Engineer: The target is a GIY-YIG nuclease family protein from Eubacteriales.

Target sequence: MTIDKERKKEIINEYKQRKTTGGVYKITNTVNGKYILKAEVDLQSFQNRFNFSMRMNSCLHPKMQKDFNEFGAEAFVLEFLEEVEKKENESMMGFRDRLKKLEEAWMEKYDREKAY

Starting binder: NKKKEEEKELKEEGKNIIKHQLIMILIEVDEEEEEEDEEYEAKMEKVKKRASLEIMMLIFKILNFMEDAEDEQKKEFLELFNFAIQLLNYILQ

A model of the two together, with the target as the first chain:
């Protein structure tokens, strides 16, 4: 796969038809209640990455690594707190900024001392 | 044979996940390049910095998969590696 003007257009064209839903996710350690709460531009892609990491017995987030080693992959559960779609005239950077504000709003609902 | 086939399927899934991530980075960079507003330089610097870090992490993952992949899959990962390098060069120029 090489990148030039026409190759770039082909790749982008193939992906334009895909529906992409972003949002806020939360991964919780069921043993101690600690969590990671973050925004993500593509929740389905993140779900796939999470599932793949569990199959590989591999930790997605360095901050969780110590507990992941101690308690194992099955201690951690993923949930989507809110789903949001990118607006038609919104850049990806603008969408990321909007998601960041949403992430901060959701963080207010949880104990900051239990955050990884 | 079963273990070998399972490892091959896992590497294929990992390859597809990485390919998707790289393509999404390309799309984001291309989108921001089309915007030439007053904040263009600051926006592009932010996008390029994040993209570069993500691509470097993905390159590391590609190399890990290639280490013990069979010749057929090794070729596929090499193509993905080359794509990641080209994208990184594109972003950094």
């Amino acid at each position: 796969m090489t990148i030039d003007k026409e190759r770039k257009k082909e790749i982008i064209n193939e992906y334009k038809q895909r529906k992409t839903t972003g949002g806020v996710y939360k991964i919780t350690n069921t043993v101690n209640g600690k969590y990671i709460l973050k925004a993500e531009v593509d929740l389905q892609s993140f779900q796939n990455r999470f599932n793949f990491s569990m199959r590989m017995n591999s930790c997605l987030h360095p901050k969780m690594q110590k507990d992941f080693n101690e308690f194992g992959a099955e201690a951690f559960v993923l949930e989507f707190l809110e789903e949001v779609e990118k607006k038609e005239n919104e850049s990806m950077m603008g969408f990321r900024d909007r998601l960041k504000k949403l992430e901060e709003a959701w963080m207010e609902k949880y104990d900051r001392e239990k955050a990884y | 044979n079963k273990k070998k086939e399972e490892e091959k399927e896992l590497k294929e899934e990992g390859k597809n996940i990485i390919k998707h991530q790289l393509i999404m980075i390309l799309i984001e960079v291309d989108e921001e390049e089309e915007e030439e507003d007053e904040e263009y330089e600051a926006k592009m610097e932010k996008v390029k910095k994040r993209a570069s870090l993500e691509i470097m992490m993905l390159i590391f993952k590609i190399l890990n998969f290639m280490e013990d992949a069979e010749d057929e899959q090794k070729k596929e990962f090499l193509e993905l590696f080359n794509f990641a390098i080209q994208l990184l060069n594109y972003i950094l120029q």

Where is the site?

Analyst: It is mostly helical, running from the target's N-terminal region around Ile11 and Tyr15 to Arg49 and Phe52, and across to Met92 and Arg96. The binder's first helix lies along it, flanked by the other two. All structures and outcomes here are computed by a model, plausible but never measured.

Engineer: The first candidate swaps the binder's isoleucine 17 to tryptophan and isoleucine 27 to phenylalanine. Does predicted binding rise, fall or hold?

Analyst: It falls sharply. Ile17 rests against the target's Arg49 and Phe52, and Ile27 against its Ile12 and Tyr15. With both enlarged, the model cannot place the binder reliably. The rings may crowd the interface, but neither can be blamed alone.

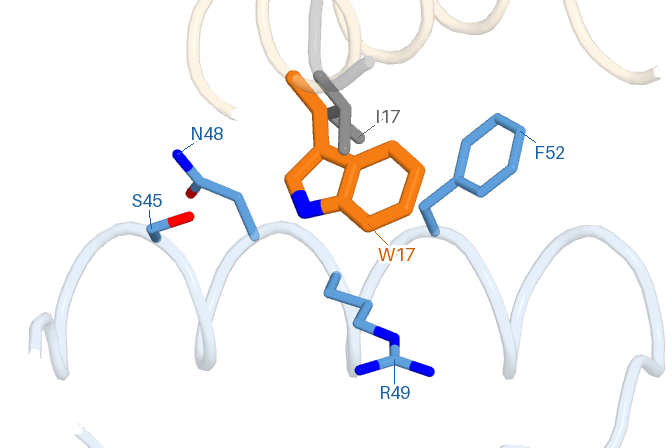
Isoleucine 17 to tryptophan, with the old side chain gray, the new one orange, and the target's Ser45, Asn48, Arg49 and Phe52 blue. Dashes in these pictures mark polar contacts in a single prediction; the description keeps to bonds found in a majority of the models.

Engineer: Is leucine 10 to alanine, with isoleucine 17 to tryptophan, predicted to be the better binder?

Analyst: No, it is predicted worse, and its placement is uncertain. Leu10 covers the target's Phe52, Arg55 and Met56, which alanine is probably too short to do. Tryptophan 17 could also be responsible.

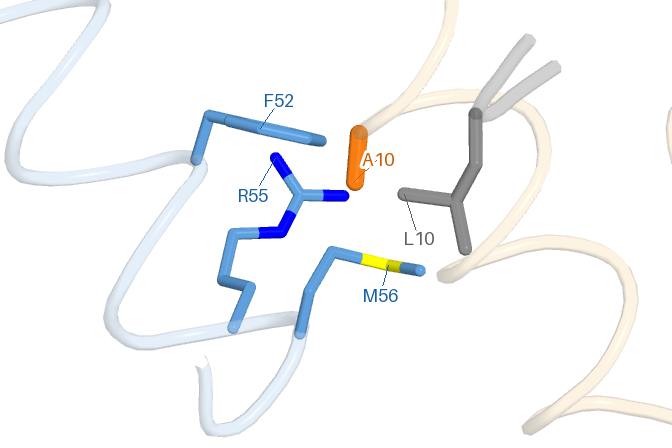
Leucine 10 to alanine, beside the target's Phe52, Arg55 and Met56.

Engineer: How does phenylalanine 65 to leucine compare with the incumbent, still the starting design?

Analyst: It probably matches it. The ring on the second helix meets the target's Phe52, while leucine only grazes Phe52 and Met56. That aromatic pairing seems dispensable.

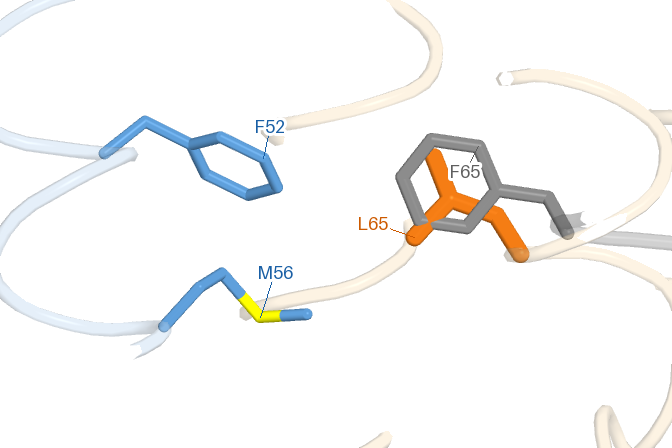
Phenylalanine 65 to leucine, near the target's Phe52 and Met56.

Engineer: True or false: aspartate 30 to glutamate, with phenylalanine 65 to glutamine, binds less tightly.

Analyst: False; predicted binding is roughly equal. Glutamate keeps aspartate's salt bridge to the target's Lys8 and its contact with Ile12, so either acid appears to fit. Glutamine just brushes the target's Phe52, again suggesting that position 65 is forgiving.

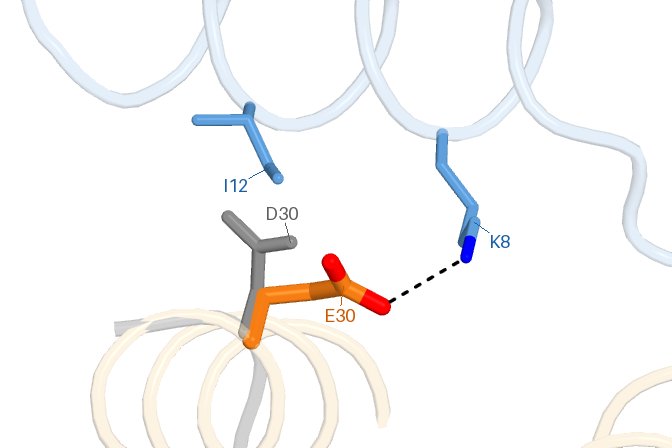
Aspartate 30 to glutamate, with the target's Lys8 and Ile12.

Engineer: Do phenylalanine 83 to tyrosine and glutamine 86 to serine make a stronger binder?

Analyst: No, an equivalent one in the model. On the third helix, tyrosine keeps the ring's contacts with the target's Ile3 and Ile11 but loses Met1. Serine hydrogen-bonds to the backbone of Met1, where glutamine used that of Ile3. It looks like an even trade.

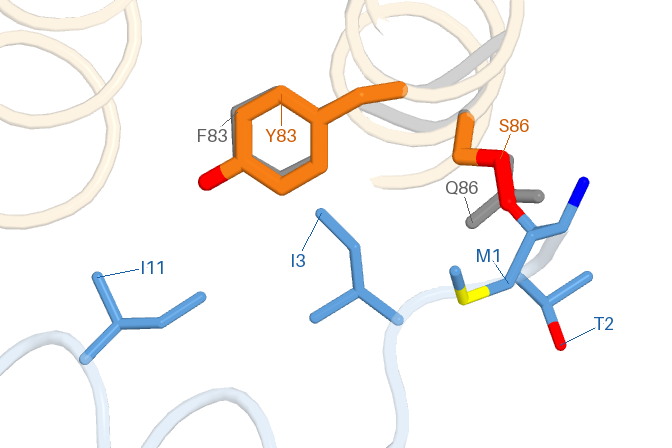
Glutamine 86 to serine and phenylalanine 83 to tyrosine, by the target's Met1, Thr2, Ile3 and Ile11.

Engineer: How would you classify the effect of glutamate 28 to arginine?

Analyst: Predicted binding is essentially unchanged. Glu28 touches the target's Met92 and pairs with its Arg96, whereas arginine finds no lasting partner. Reversing the charge costs little, so the salt bridge may be minor, or offset by the binder's His20 hydrogen-bonding to the target's Ser45 instead of Asp42.

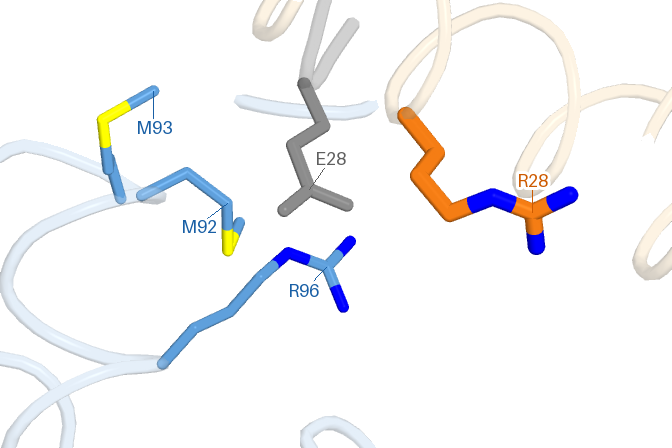
Glutamate 28 to arginine, near the target's Met92, Met93 and Arg96.

Engineer: Is lysine 19 to leucine expected to be better?

Analyst: No, it is predicted comparable. Lysine has no stable contact, and leucine reaches the target's Met1. However, the binder's Leu26 and Phe83 leave the target's Ile11, perhaps cancelling that hydrophobic gain.

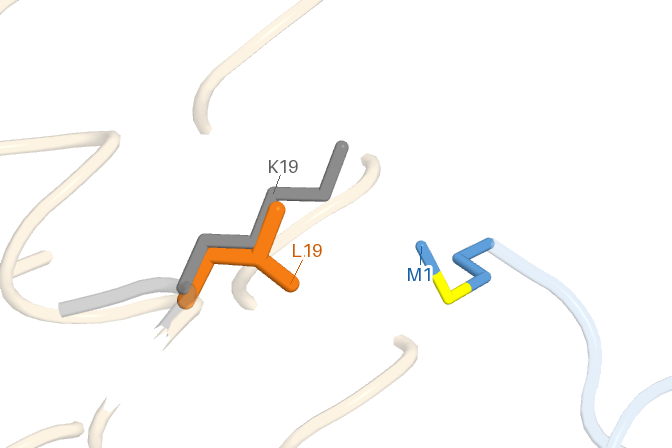
Lysine 19 to leucine, next to the target's Met1.

Engineer: Evaluate glutamine 21 to alanine together with lysine 43 to isoleucine.

Analyst: This candidate probably falls far below the incumbent. Gln21 lies against the target's Arg49, and Lys43 against its Met93. The new binding arrangement is unresolved. Losing reach at either position could matter, and the effects cannot be separated.

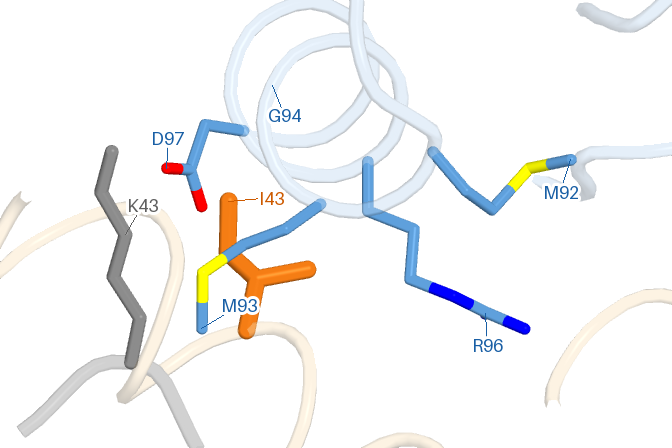
Lysine 43 to isoleucine, overlaid on the earlier design's pose, by the target's Met92, Met93, Arg96 and Asp97.

Engineer: True or false: isoleucine 17 to threonine, with glutamate 31 to glutamine, weakens binding.

Analyst: True, greatly, by prediction, and no dependable complex emerges. Threonine offers less hydrophobic surface to the target's Arg49 and Phe52. In the binder's loop, glutamine removes the charge that pairs Glu31 with the target's Lys86. Either swap might contribute.

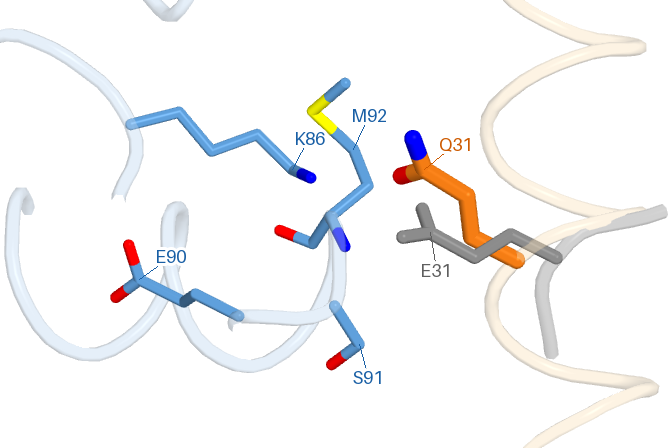
Glutamate 31 to glutamine, overlaid on the earlier design's pose, near the target's Lys86, Ser91 and Met92.

Engineer: Is a candidate with histidine 20 to tyrosine and glutamate 28 to tyrosine stronger?

Analyst: No, it is modelled as equivalent. Tyr20 preserves histidine's contact with the target's Tyr15 and hydrogen bond to Asp42, and also meets Ser45. Tyr28 leans on the target's Arg96 without the salt bridge. Both positions seem to accept a polar ring.

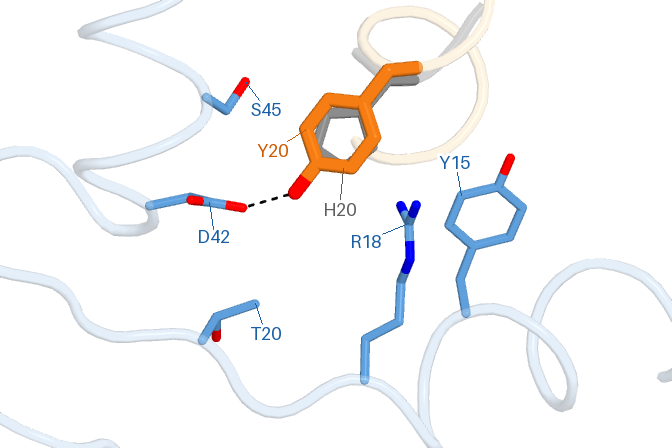
Histidine 20 to tyrosine, among the target's Tyr15, Arg18, Asp42 and Ser45.

Engineer: What do serine 52 to arginine and glutamate 79 to lysine do to binding?

Analyst: Predicted binding increases greatly, and this becomes the incumbent. Direct contacts do not explain it: Glu79 only skims the target's Met1, and neither Ser52 nor the new side chains hold a partner. Elsewhere, the binder's Arg50 no longer sits near the target's like-charged Arg96, and its His20 gains a hydrogen bond to the target's Ser45. Both swaps add positive charge, so an indirect electrostatic or structural effect is possible.

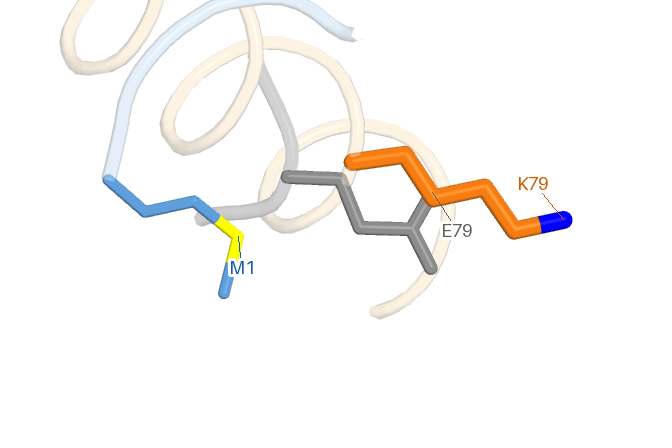
Glutamate 79 to lysine, near the target's Met1.

Engineer: On that incumbent, is isoleucine 23 to tyrosine predicted to be better?

Analyst: No, predicted comparable. Tyrosine retains isoleucine's contacts with the target's Ile11 and Tyr15 and adds a hydrogen bond to Arg7. The binder's neighbouring Leu26 loses the target's Ile3 and Ile12, which may offset the gain.

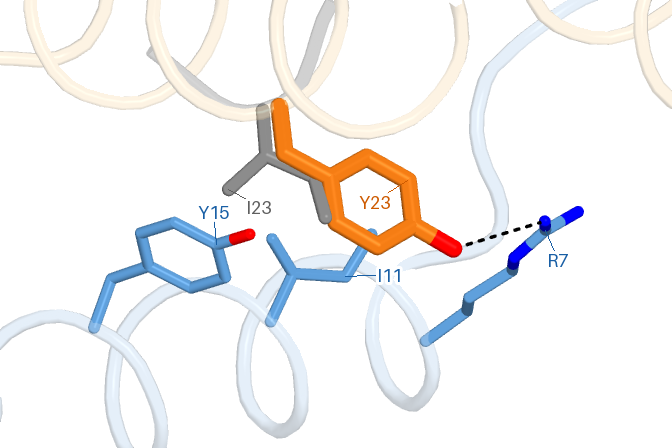
Isoleucine 23 to tyrosine, with the target's Arg7, Ile11 and Tyr15.

Engineer: How do isoleucine 27 to valine, phenylalanine 60 to methionine and glutamate 67 to lysine fare together?

Analyst: They probably outperform the incumbent, and all are carried forward. Valine stays on the target's Ile12 and Tyr15 but gives up Met92. Positions 60 and 67, on the second helix, have no persistent target contact before or after. The contacts leave the gain unexplained, and no single swap earns the credit.

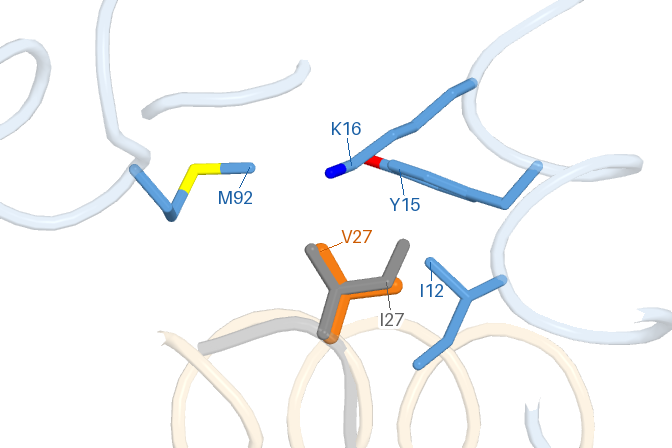
Isoleucine 27 to valine, beside the target's Ile12, Tyr15, Lys16 and Met92.

Engineer: True or false: glutamate 13 to tyrosine binds less tightly than the incumbent.

Analyst: True, it is expected to bind less tightly. Both side chains touch the target's Phe52, but tyrosine trades the salt bridge with Arg55 for a hydrogen bond to the backbone of Asn48. Since this swap comes alone, it suggests that an acid suits the position.

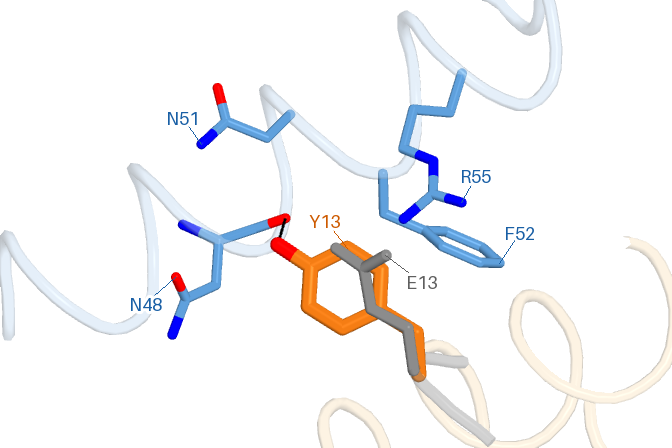
Glutamate 13 to tyrosine, among the target's Asn48, Asn51, Phe52 and Arg55.

Engineer: Do glycine 14 to serine, isoleucine 17 to leucine and glutamine 21 to tyrosine strengthen binding?

Analyst: No, the prediction is much weaker. Serine presses on the target's Phe52, which glycine scarcely reaches. Leucine keeps Phe52 but shifts from Arg49 to Asn48, while tyrosine takes over glutamine's contact with Arg49. Contacts persist, so the trouble may be shape and crowding along this helix face.

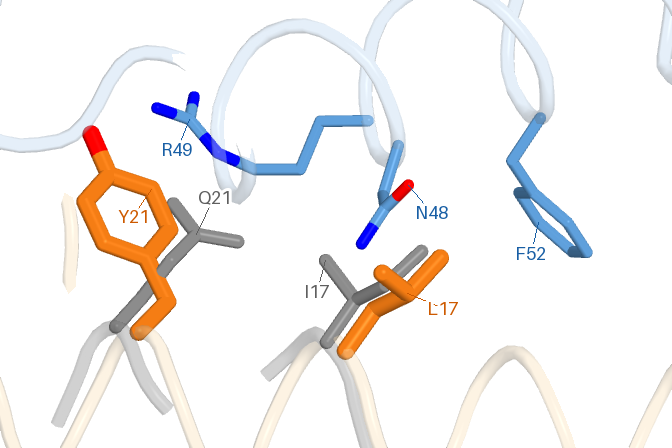
Isoleucine 17 to leucine and glutamine 21 to tyrosine, facing the target's Asn48, Arg49 and Phe52.

Engineer: Classify isoleucine 23 to alanine combined with leucine 26 to asparagine.

Analyst: Predicted binding decreases steeply, leaving no trustworthy docking position. Ile23 covers the target's Ile11 and Tyr15, and Leu26 its Lys8, Ile11 and Ile12. Shrinking one and making the other polar probably strips the cover from this hydrophobic patch.

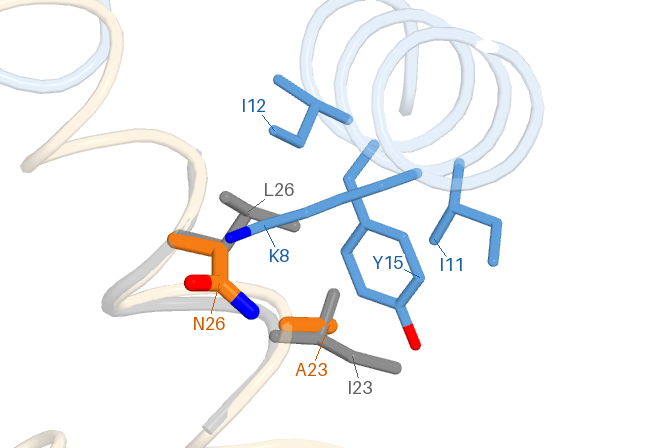
Leucine 26 to asparagine and isoleucine 23 to alanine, by the target's Lys8, Ile11, Ile12 and Tyr15.

Engineer: Is lysine 43 to tyrosine predicted to be the better binder?

Analyst: Yes, predicted better, and it is kept. In the incumbent, Lys43 forms a salt bridge with the target's Asp97; tyrosine instead lies against Met93. A broad ring on methionine plausibly outweighs the lost ion pair, even with the binder's Glu39 now close to the like-charged Asp97.

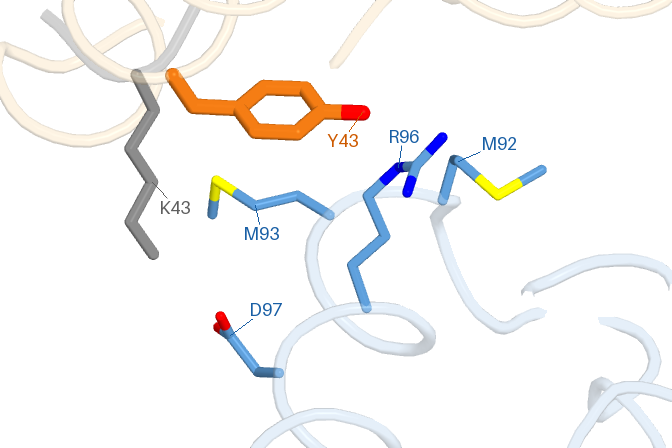
Lysine 43 to tyrosine, with the target's Met92, Met93, Arg96 and Asp97.

Engineer: Which design is best overall?

Analyst: That last candidate, predicted to bind far better than the start, with a confidently modelled interface. It carries Val27, Tyr43, Arg52, Met60, Lys67 and Lys79.

Final binder: NKKKEEEKELKEEGKNIIKHQLIMILVEVDEEEEEEDEEYEAYMEKVKKRARLEIMMLIMKILNFMKDAEDEQKKEFLKLFNFAIQLLNYILQ

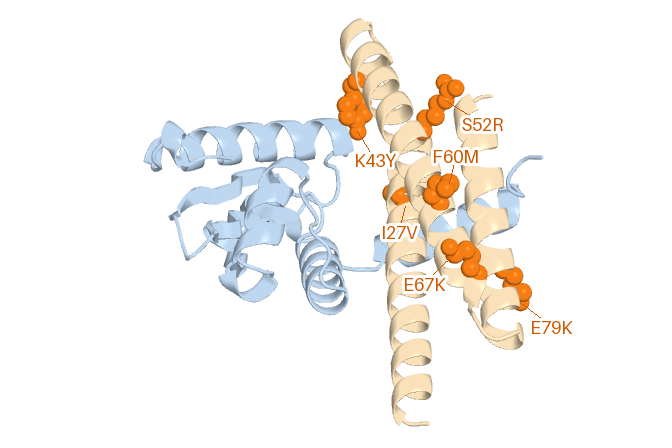
The whole final complex, with the target pale blue, the binder pale orange, and side chains that differ from the start as orange spheres.

Engineer: So what does this target want from a binder?

Analyst: The predictions favor a first helix with well-fitted hydrophobic side chains: Leu10 and Ile17 around the target's Phe52, and Ile23, Leu26 and Val27 over its Ile11, Ile12 and Tyr15. They favor glutamate at binder position 13 facing the target's Arg55, and tyrosine at 43 against its Met93. Either acid serves at 30, opposite the target's Lys8, and histidine or tyrosine at 20, opposite its Asp42. Binder positions 28 and 65 are permissive. Both gains from grouped swaps add positive charge outside the direct contacts, though the cause is unproven.

The predictions argue against trading Glu13 for tyrosine or stripping hydrophobic bulk from 23 and 26 together. They also favor leaving Ile17 and Gln21 alone: every candidate altering either fares worse, although always with other swaps present.